User: The target is an HPt domain-containing protein from Roseibium.

Target sequence: MAQAKRAVSVAAKQAAPPVDLVQLATSTMGNRDLELQILQMFRTQSRDMLARLSRESDPGARKDLAHTLKGSARALGAAGVASACQSIEDALNRGEEPPLAALAQAVDEATVYIDSLVS

Starting binder: DFYHHLLSALRPALIFLLAHPDDDDEEGRRLRNELLQEFIDAIAFAAADDDDEEWWRRRRRRR

The predicted pose of the binder on its target:
């Protein structure tokens, strides 16, 4: 049951990759070298911000990190990363431990996608 | 809008730097990375809604 649902979801999501490149292509006017450089920088930034979120103890600083990554992810069409960052902000606003595992999964999915574009 | 002008200024500078490897020393790489970060921030600011615009404005001032 769950495997069949995942197979259907993968097929349906071929039109919705982890990073939506349409918005990026608009901003770069189709320059492929610039697009790839931006994506590589986002990969590095998202990994760095996840690591910093794991180390940081001040809730205000953690909110700033999550908010920064959310904005960059939205700008580049990485909706899964942006959604995970929103959940982290929401938990921090409630004084709760943020769901870093969800962000780690989203960053990994985006990273694997970006790696496939630069290889 | 306003941030499309910022992107229009940054884009050709970045394309030039990427096309000219004689700028590939350490200082040239730092400039390229700084401009790439400004480009990403400008896209994020342009995509922000009204509440997020003020947050991004404050962040740019701190930078």
């Amino acid at each position: 049951m769950a495997q069949a649902k995942r197979a259907v979801s993968v097929a349906a999501k071929q039109a919705a990759p982890p990073v939506d490149l349409v918005q990026l292509a608009t901003s770069t006017m189709g320059n492929r070298d610039l697009e790839l450089q931006i994506l590589q920088m986002f990969r590095t930034q998202s990994r760095d911000m996840l690591a910093r979120l794991s180390r940081e103890s001040d809730p205000g600083a953690r909110k700033d990190l999550a908010h920064t990554l959310k904005g960059s992810a939205r700008a580049l069409g990485a909706a899964g990363v942006a959604s995970a960052c929103q959940s982290i902000e929401d938990a921090l606003n409630r004084g709760e431990e943020p769901p870093l595992a969800a962000l780690a999964q989203a960053v990994d999915e985006a990273t694997v996608y970006i790696d496939s574009l630069v290889s | 809008d306003f941030y499309h002008h910022l992107l229009s200024a940054l884009r050709p500078a970045l394309i030039f730097l990427l096309a000219h490897p004689d700028d590939d020393d350490e200082e040239g790489r730092r400039l390229r990375n700084e401009l790439l970060q400004e480009f990403i921030d400008a896209i994020a600011f342009a995509a922000a809604d009204d509440d997020d615009e003020e947050w991004w404005r404050r962040r740019r001032r701190r930078r």

Expert: All structures and outcomes here are model predictions, untested by experiment.

User: If Q37N and I43T were adopted, would they be worth keeping?

Expert: No, predicted binding declines. Binder Gln37 hydrogen-bonds to target Gln45, and binder Ile43 rests against target Ser27 and Ala75. Both replacements are smaller and may fall short, but the variant has no reliable pose to confirm it.

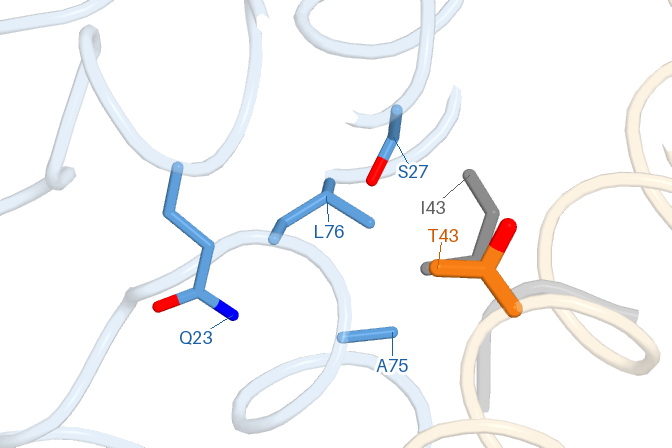
I43T near target Ser27, Ala75 and Leu76, with the old side chain gray, the new orange and target residues blue. Dashes in these pictures mark polar contacts in a single prediction; the discussion ignores those that don't recur across predictions.

User: Would R11Y, I15Q, L36I and D52E strengthen the grip?

Expert: No, the modelled grip weakens. Binder Arg11 hydrogen-bonds to target Ser27's backbone, Ile15 meets target Asn31, Leu36 meets target Gln37 and Met41, and Asp52 pairs with target His67 and Arg74. With all these altered, the binder's placement becomes uncertain, and no single substitution can be blamed.

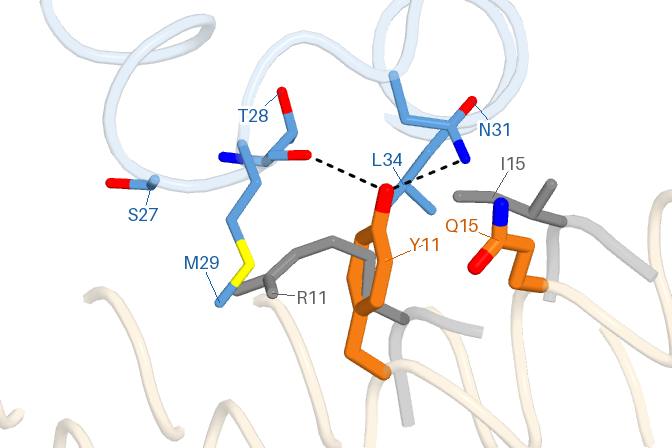
R11Y and I15Q beside target Ser27, Thr28, Met29, Asn31 and Leu34.

User: How do L14I and R32L look for binding?

Expert: Unremarkable, with predicted binding about unchanged. Isoleucine preserves binder Leu14's hydrophobic contact with target Leu34. Binder Arg32 only grazes target Gln37, so little seems lost when leucine lets go. The starting design remains the incumbent.

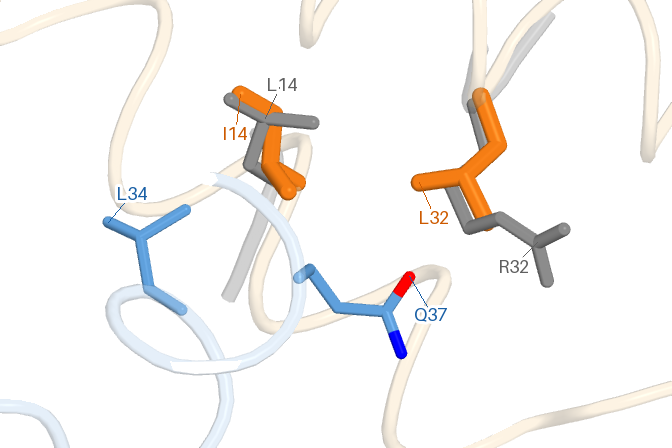
L14I and R32L with target Leu34 and Gln37.

User: Rate L36F and Q37L: helps, hurts, or neutral?

Expert: The pair hurts badly in the prediction, leaving no dependable pose. Phenylalanine may crowd binder Leu36's site against target Gln37 and Met41, while a leucine side chain cannot reproduce binder Gln37's hydrogen bond to target Gln45.

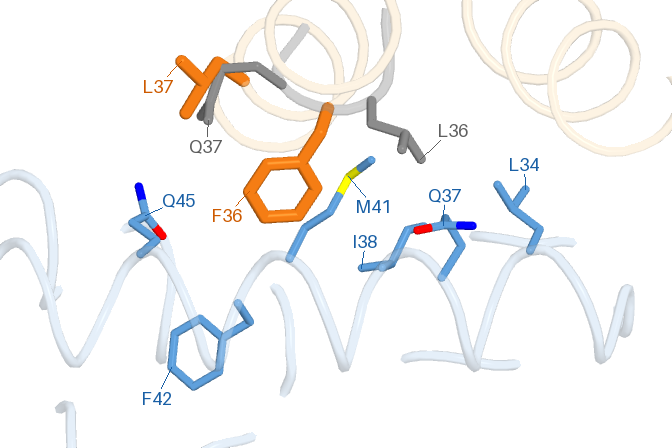
L36F and Q37L facing target Gln37, Ile38, Met41 and Gln45.

User: Would R11A, L18R, L36S and R59P be worth adopting?

Expert: No, computed binding declines sharply, and the pose is unresolved. Binder Arg11 and Leu36 shrink, and a charge replaces Leu18, which lies against target Asp33, Leu34 and Gln37. Proline could also distort the third helix, where binder Arg59 meets target Thr68. Any of these might contribute.

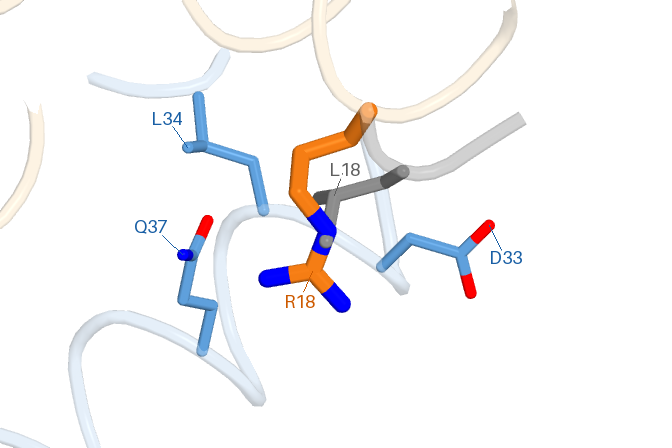
L18R beside target Asp33, Leu34 and Gln37.

User: Would D49P and W55F tighten the binder's hold?

Expert: Yes, they strengthen predicted binding and enter the incumbent. Binder Phe55 keeps tryptophan's contacts with target His67 and Thr68 and adds Asp64. Pro49, in a binder loop, brushes target Arg74, while binder Asp52 loses its salt bridge to Arg74 but settles against His67. A better-fitting ring or a stiffer loop could explain the gain.

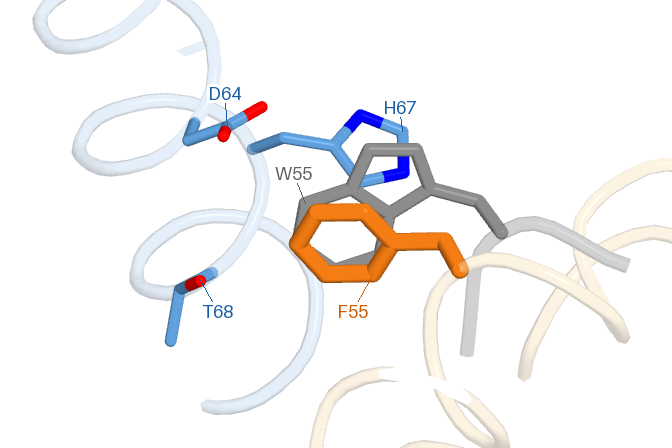
W55F against target Asp64, His67 and Thr68.

User: How do Q37S and A42V look?

Expert: Promising: modelled binding improves, and both carry forward. Binder Ser37 retains the hydrogen bond to target Gln45, so shortness alone is unlikely to explain the earlier asparagine result. Val42 makes no lasting target contact. Binder Leu36 now reaches target Ile38 and Ile40 reaches target Phe42, suggesting closer seating of the second helix, although Ile43 leaves target Ser27.

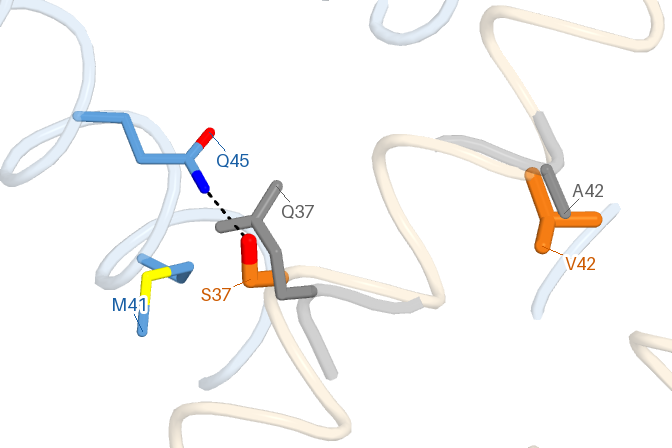
Q37S and A42V with target Met41 and Gln45.

User: What is the rating for L7A, A9S, D24G and I43L?

Expert: They are predicted to hurt. Binder Ala7 loses leucine's faint touch on target Ser27, and positions 9 and 24 stay off the interface. Leu43 trades target Ala75 and Leu76 for Ser27, while binder Phe39 loses target Ser27 and Thr28, and Leu36 loses target Ile38. Thinner packing may contribute.

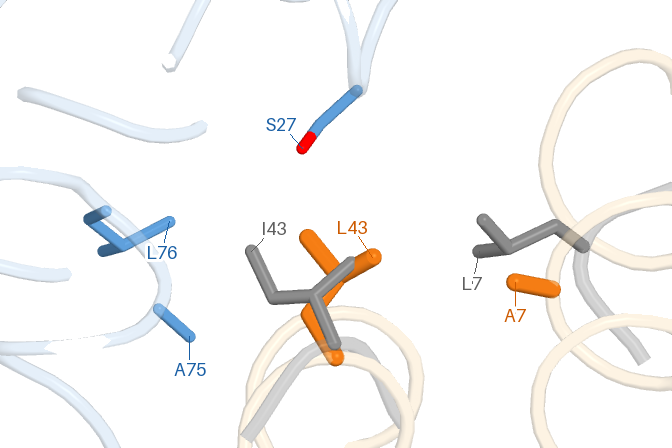
I43L and L7A near target Ser27, Ala75 and Leu76.

User: Would I43L be worth keeping alongside F45Y?

Expert: No, predicted binding declines. Binder Leu43 makes the same trade, and Phe39 loses target Ser27, Thr28 and Leu34. Neither aromatic at binder position 45 engages the target steadily. The substitutions' separate effects remain unknown.

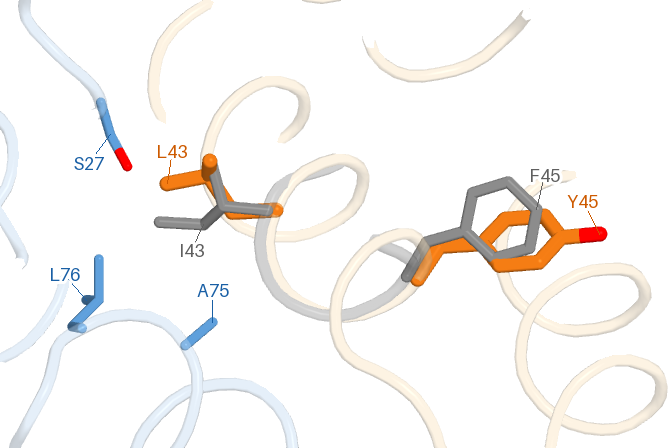
I43L and F45Y with target Ser27, Ala75 and Leu76.

User: Would I15V, L36T, F39V and R59E strengthen the grip?

Expert: No, the computed grip weakens greatly, with no trustworthy pose. Smaller side chains replace binder Ile15, Leu36 and Phe39, the last spanning target Ser27, Thr28, Leu34 and Ile38, so they probably leave gaps. R59E also reverses a charge beside target Thr68.

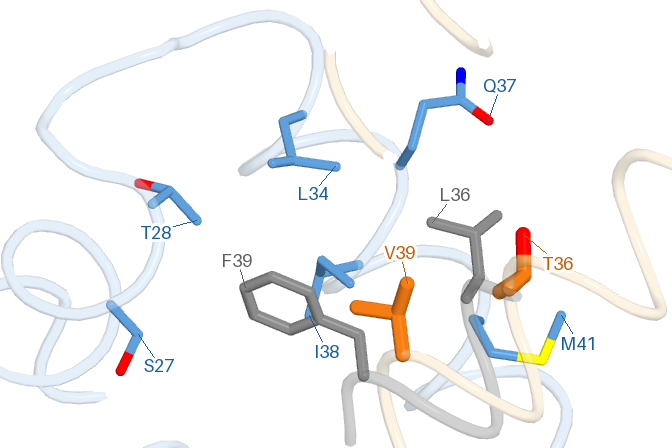
L36T and F39V laid onto the earlier design's pose, near target Thr28, Leu34, Ile38 and Met41.

User: How do P12E, R32K, I43L and E53K look together?

Expert: Promising: predicted binding improves, and this becomes the incumbent. The contacts do not explain why. Binder Leu43 and Phe39 shift just as they do alongside F45Y, Lys32 grazes target Gln37 as arginine does, and Glu12 and Lys53 lack steady target contacts. Removing proline may stabilize the first helix. Evidently the Leu43 arrangement can be tolerated, depending on the accompanying substitutions.

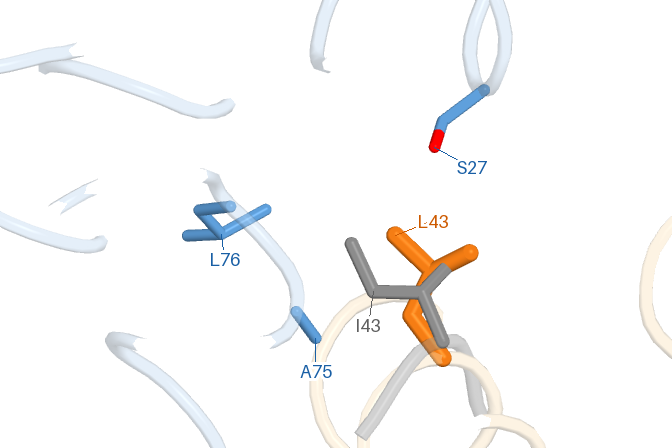
I43L beside target Ser27, Ala75 and Leu76.

User: Rate L36H and W56H.

Expert: They hurt severely in the model, and no convincing pose emerges. Binder Leu36 nestles against target Gln37, Ile38 and Met41, while Trp56 covers target Thr68 and Gly71. Histidine is more polar than either and much smaller than tryptophan, so it may suit these largely nonpolar contacts poorly.

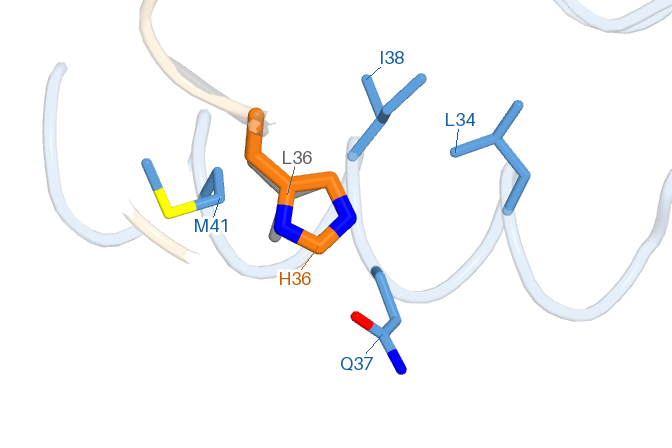
L36H facing target Leu34, Gln37, Ile38 and Met41.

User: If A19E and P21A were adopted, would binding benefit?

Expert: Not especially; predicted binding barely changes, so the incumbent stays. Neither binder position holds a target contact before or after. Binder Lys32 leans more firmly on target Gln37, without apparent benefit.

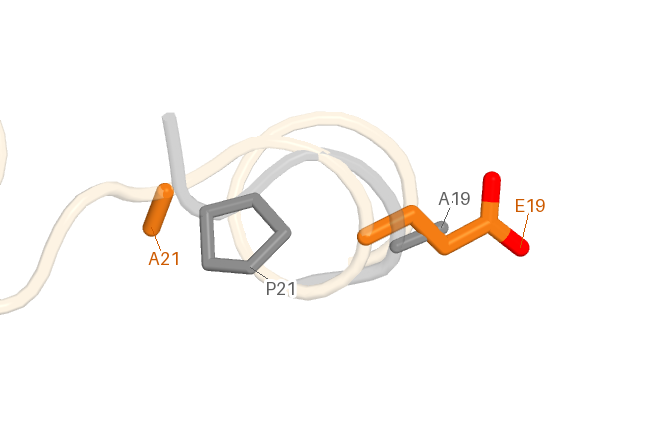
A19E and P21A, with no target residue close enough to draw.

User: Would G28A and R60L strengthen the grip?

Expert: Yes, they strengthen modelled binding and join the incumbent. Neither position contacts the target steadily, so the effect is probably indirect: alanine favors a helix more than glycine does and may steady the second helix. Binder Ala47 gains target Ala75, while Phe55 loses target Asp64. Neither substitution can be credited alone.

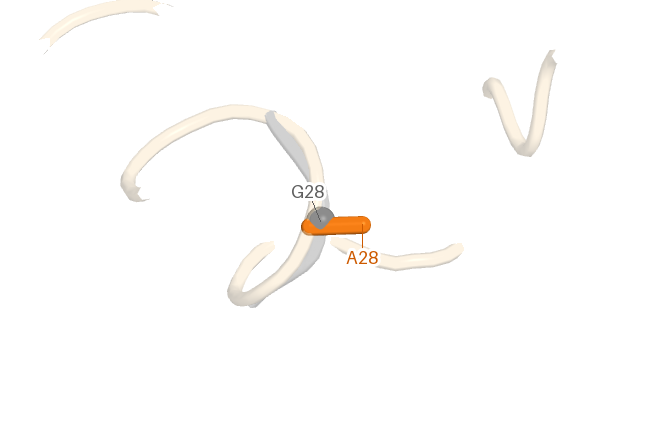
G28A, with no target residue near enough to show.

User: How do R11N and A47G look?

Expert: Very poor; predicted binding deteriorates greatly and the placement becomes unreliable. Asparagine is probably too short to copy binder Arg11, which bonds to target Ser27's backbone while lying along Thr28, Met29 and Leu34. Glycine removes the binder methyl group touching target Ala75 and may loosen the helix.

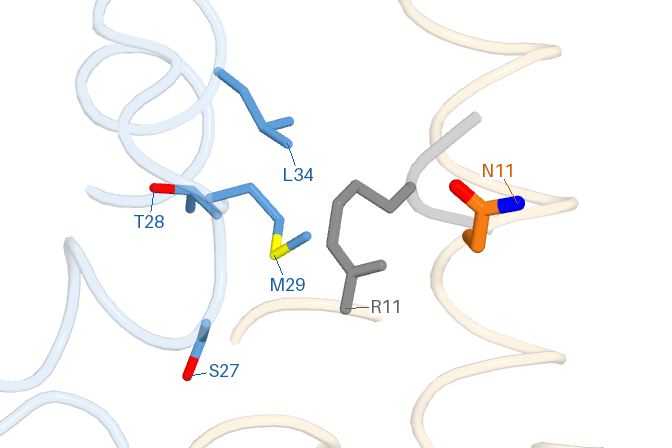
R11N laid onto the earlier design's pose, beside target Ser27, Thr28, Met29 and Leu34.

User: Do L18M and I40V help or hurt?

Expert: They hurt computed binding. Binder Met18 keeps leucine's partners, but the shorter Val40 loses target Ile38 while retaining Met41, Ser72 and Leu76. Binder Asn33 also leaves target Met41, Ala47 leaves target Ala75, and Ser37's hydrogen bond disappears. This suggests an underfilled site at position 40, though methionine could contribute.

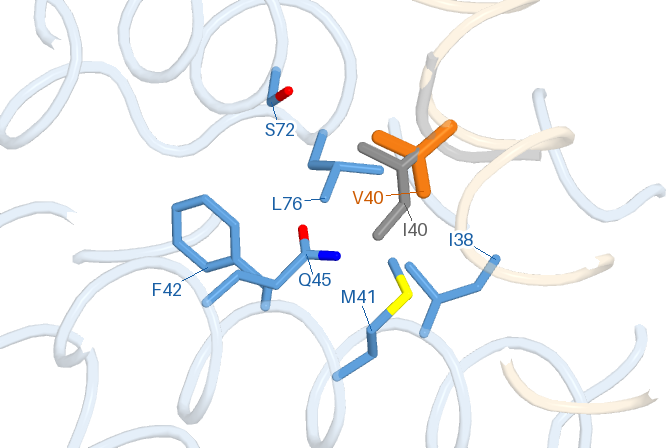
I40V among target Ile38, Met41, Phe42, Ser72 and Leu76.

User: Which design comes out best overall?

Expert: The incumbent formed with G28A and R60L, which also carries P12E, R32K, Q37S, A42V, I43L, D49P, E53K and W55F. It is predicted to bind far better than the start, with a confidently modelled interface.

Final binder: DFYHHLLSALREALIFLLAHPDDDDEEARRLKNELLSEFIDVLAFAAAPDDDKEFWRRRLRRR

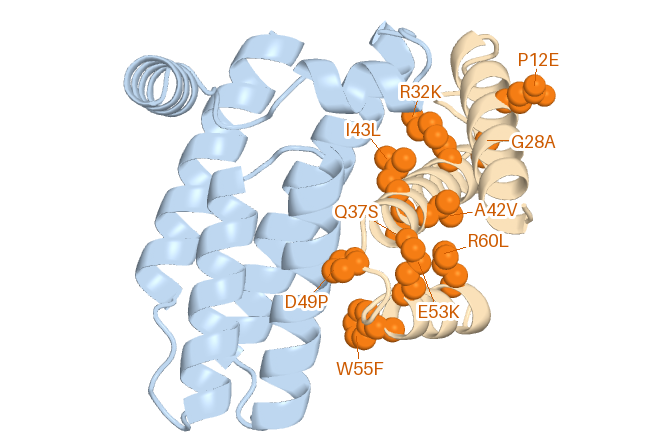
The whole final complex, target pale blue and binder pale orange, with side chains that differ from the start as orange spheres.

User: What does this target want from a binder?

Expert: The predictions favor a hydrophobic center, with binder Leu36, Phe39 and Ile40 covering target Ile38, Met41 and their neighbors. On one flank, they favor long, hydrogen-bonding Arg11 at target Ser27's backbone, with aliphatic side chains at binder positions 14 and 18 against target Leu34. On the other, aromatic Phe55 and Trp56 cover target His67, Thr68 and Gly71, and Asp52 bonds to His67. Small polar Ser37 suits target Gln45, and small Ala44 and Ala47 fit against target Gly71 and Ala75. Helix-friendly residues away from the interface may also help.

The predictions argue against replacing binder Arg11 or Leu36, since every such variant loses its reliable pose, and against shrinking Phe39, Ile40 or Trp56. Because all these substitutions come in groups, each position's individual importance remains an inference.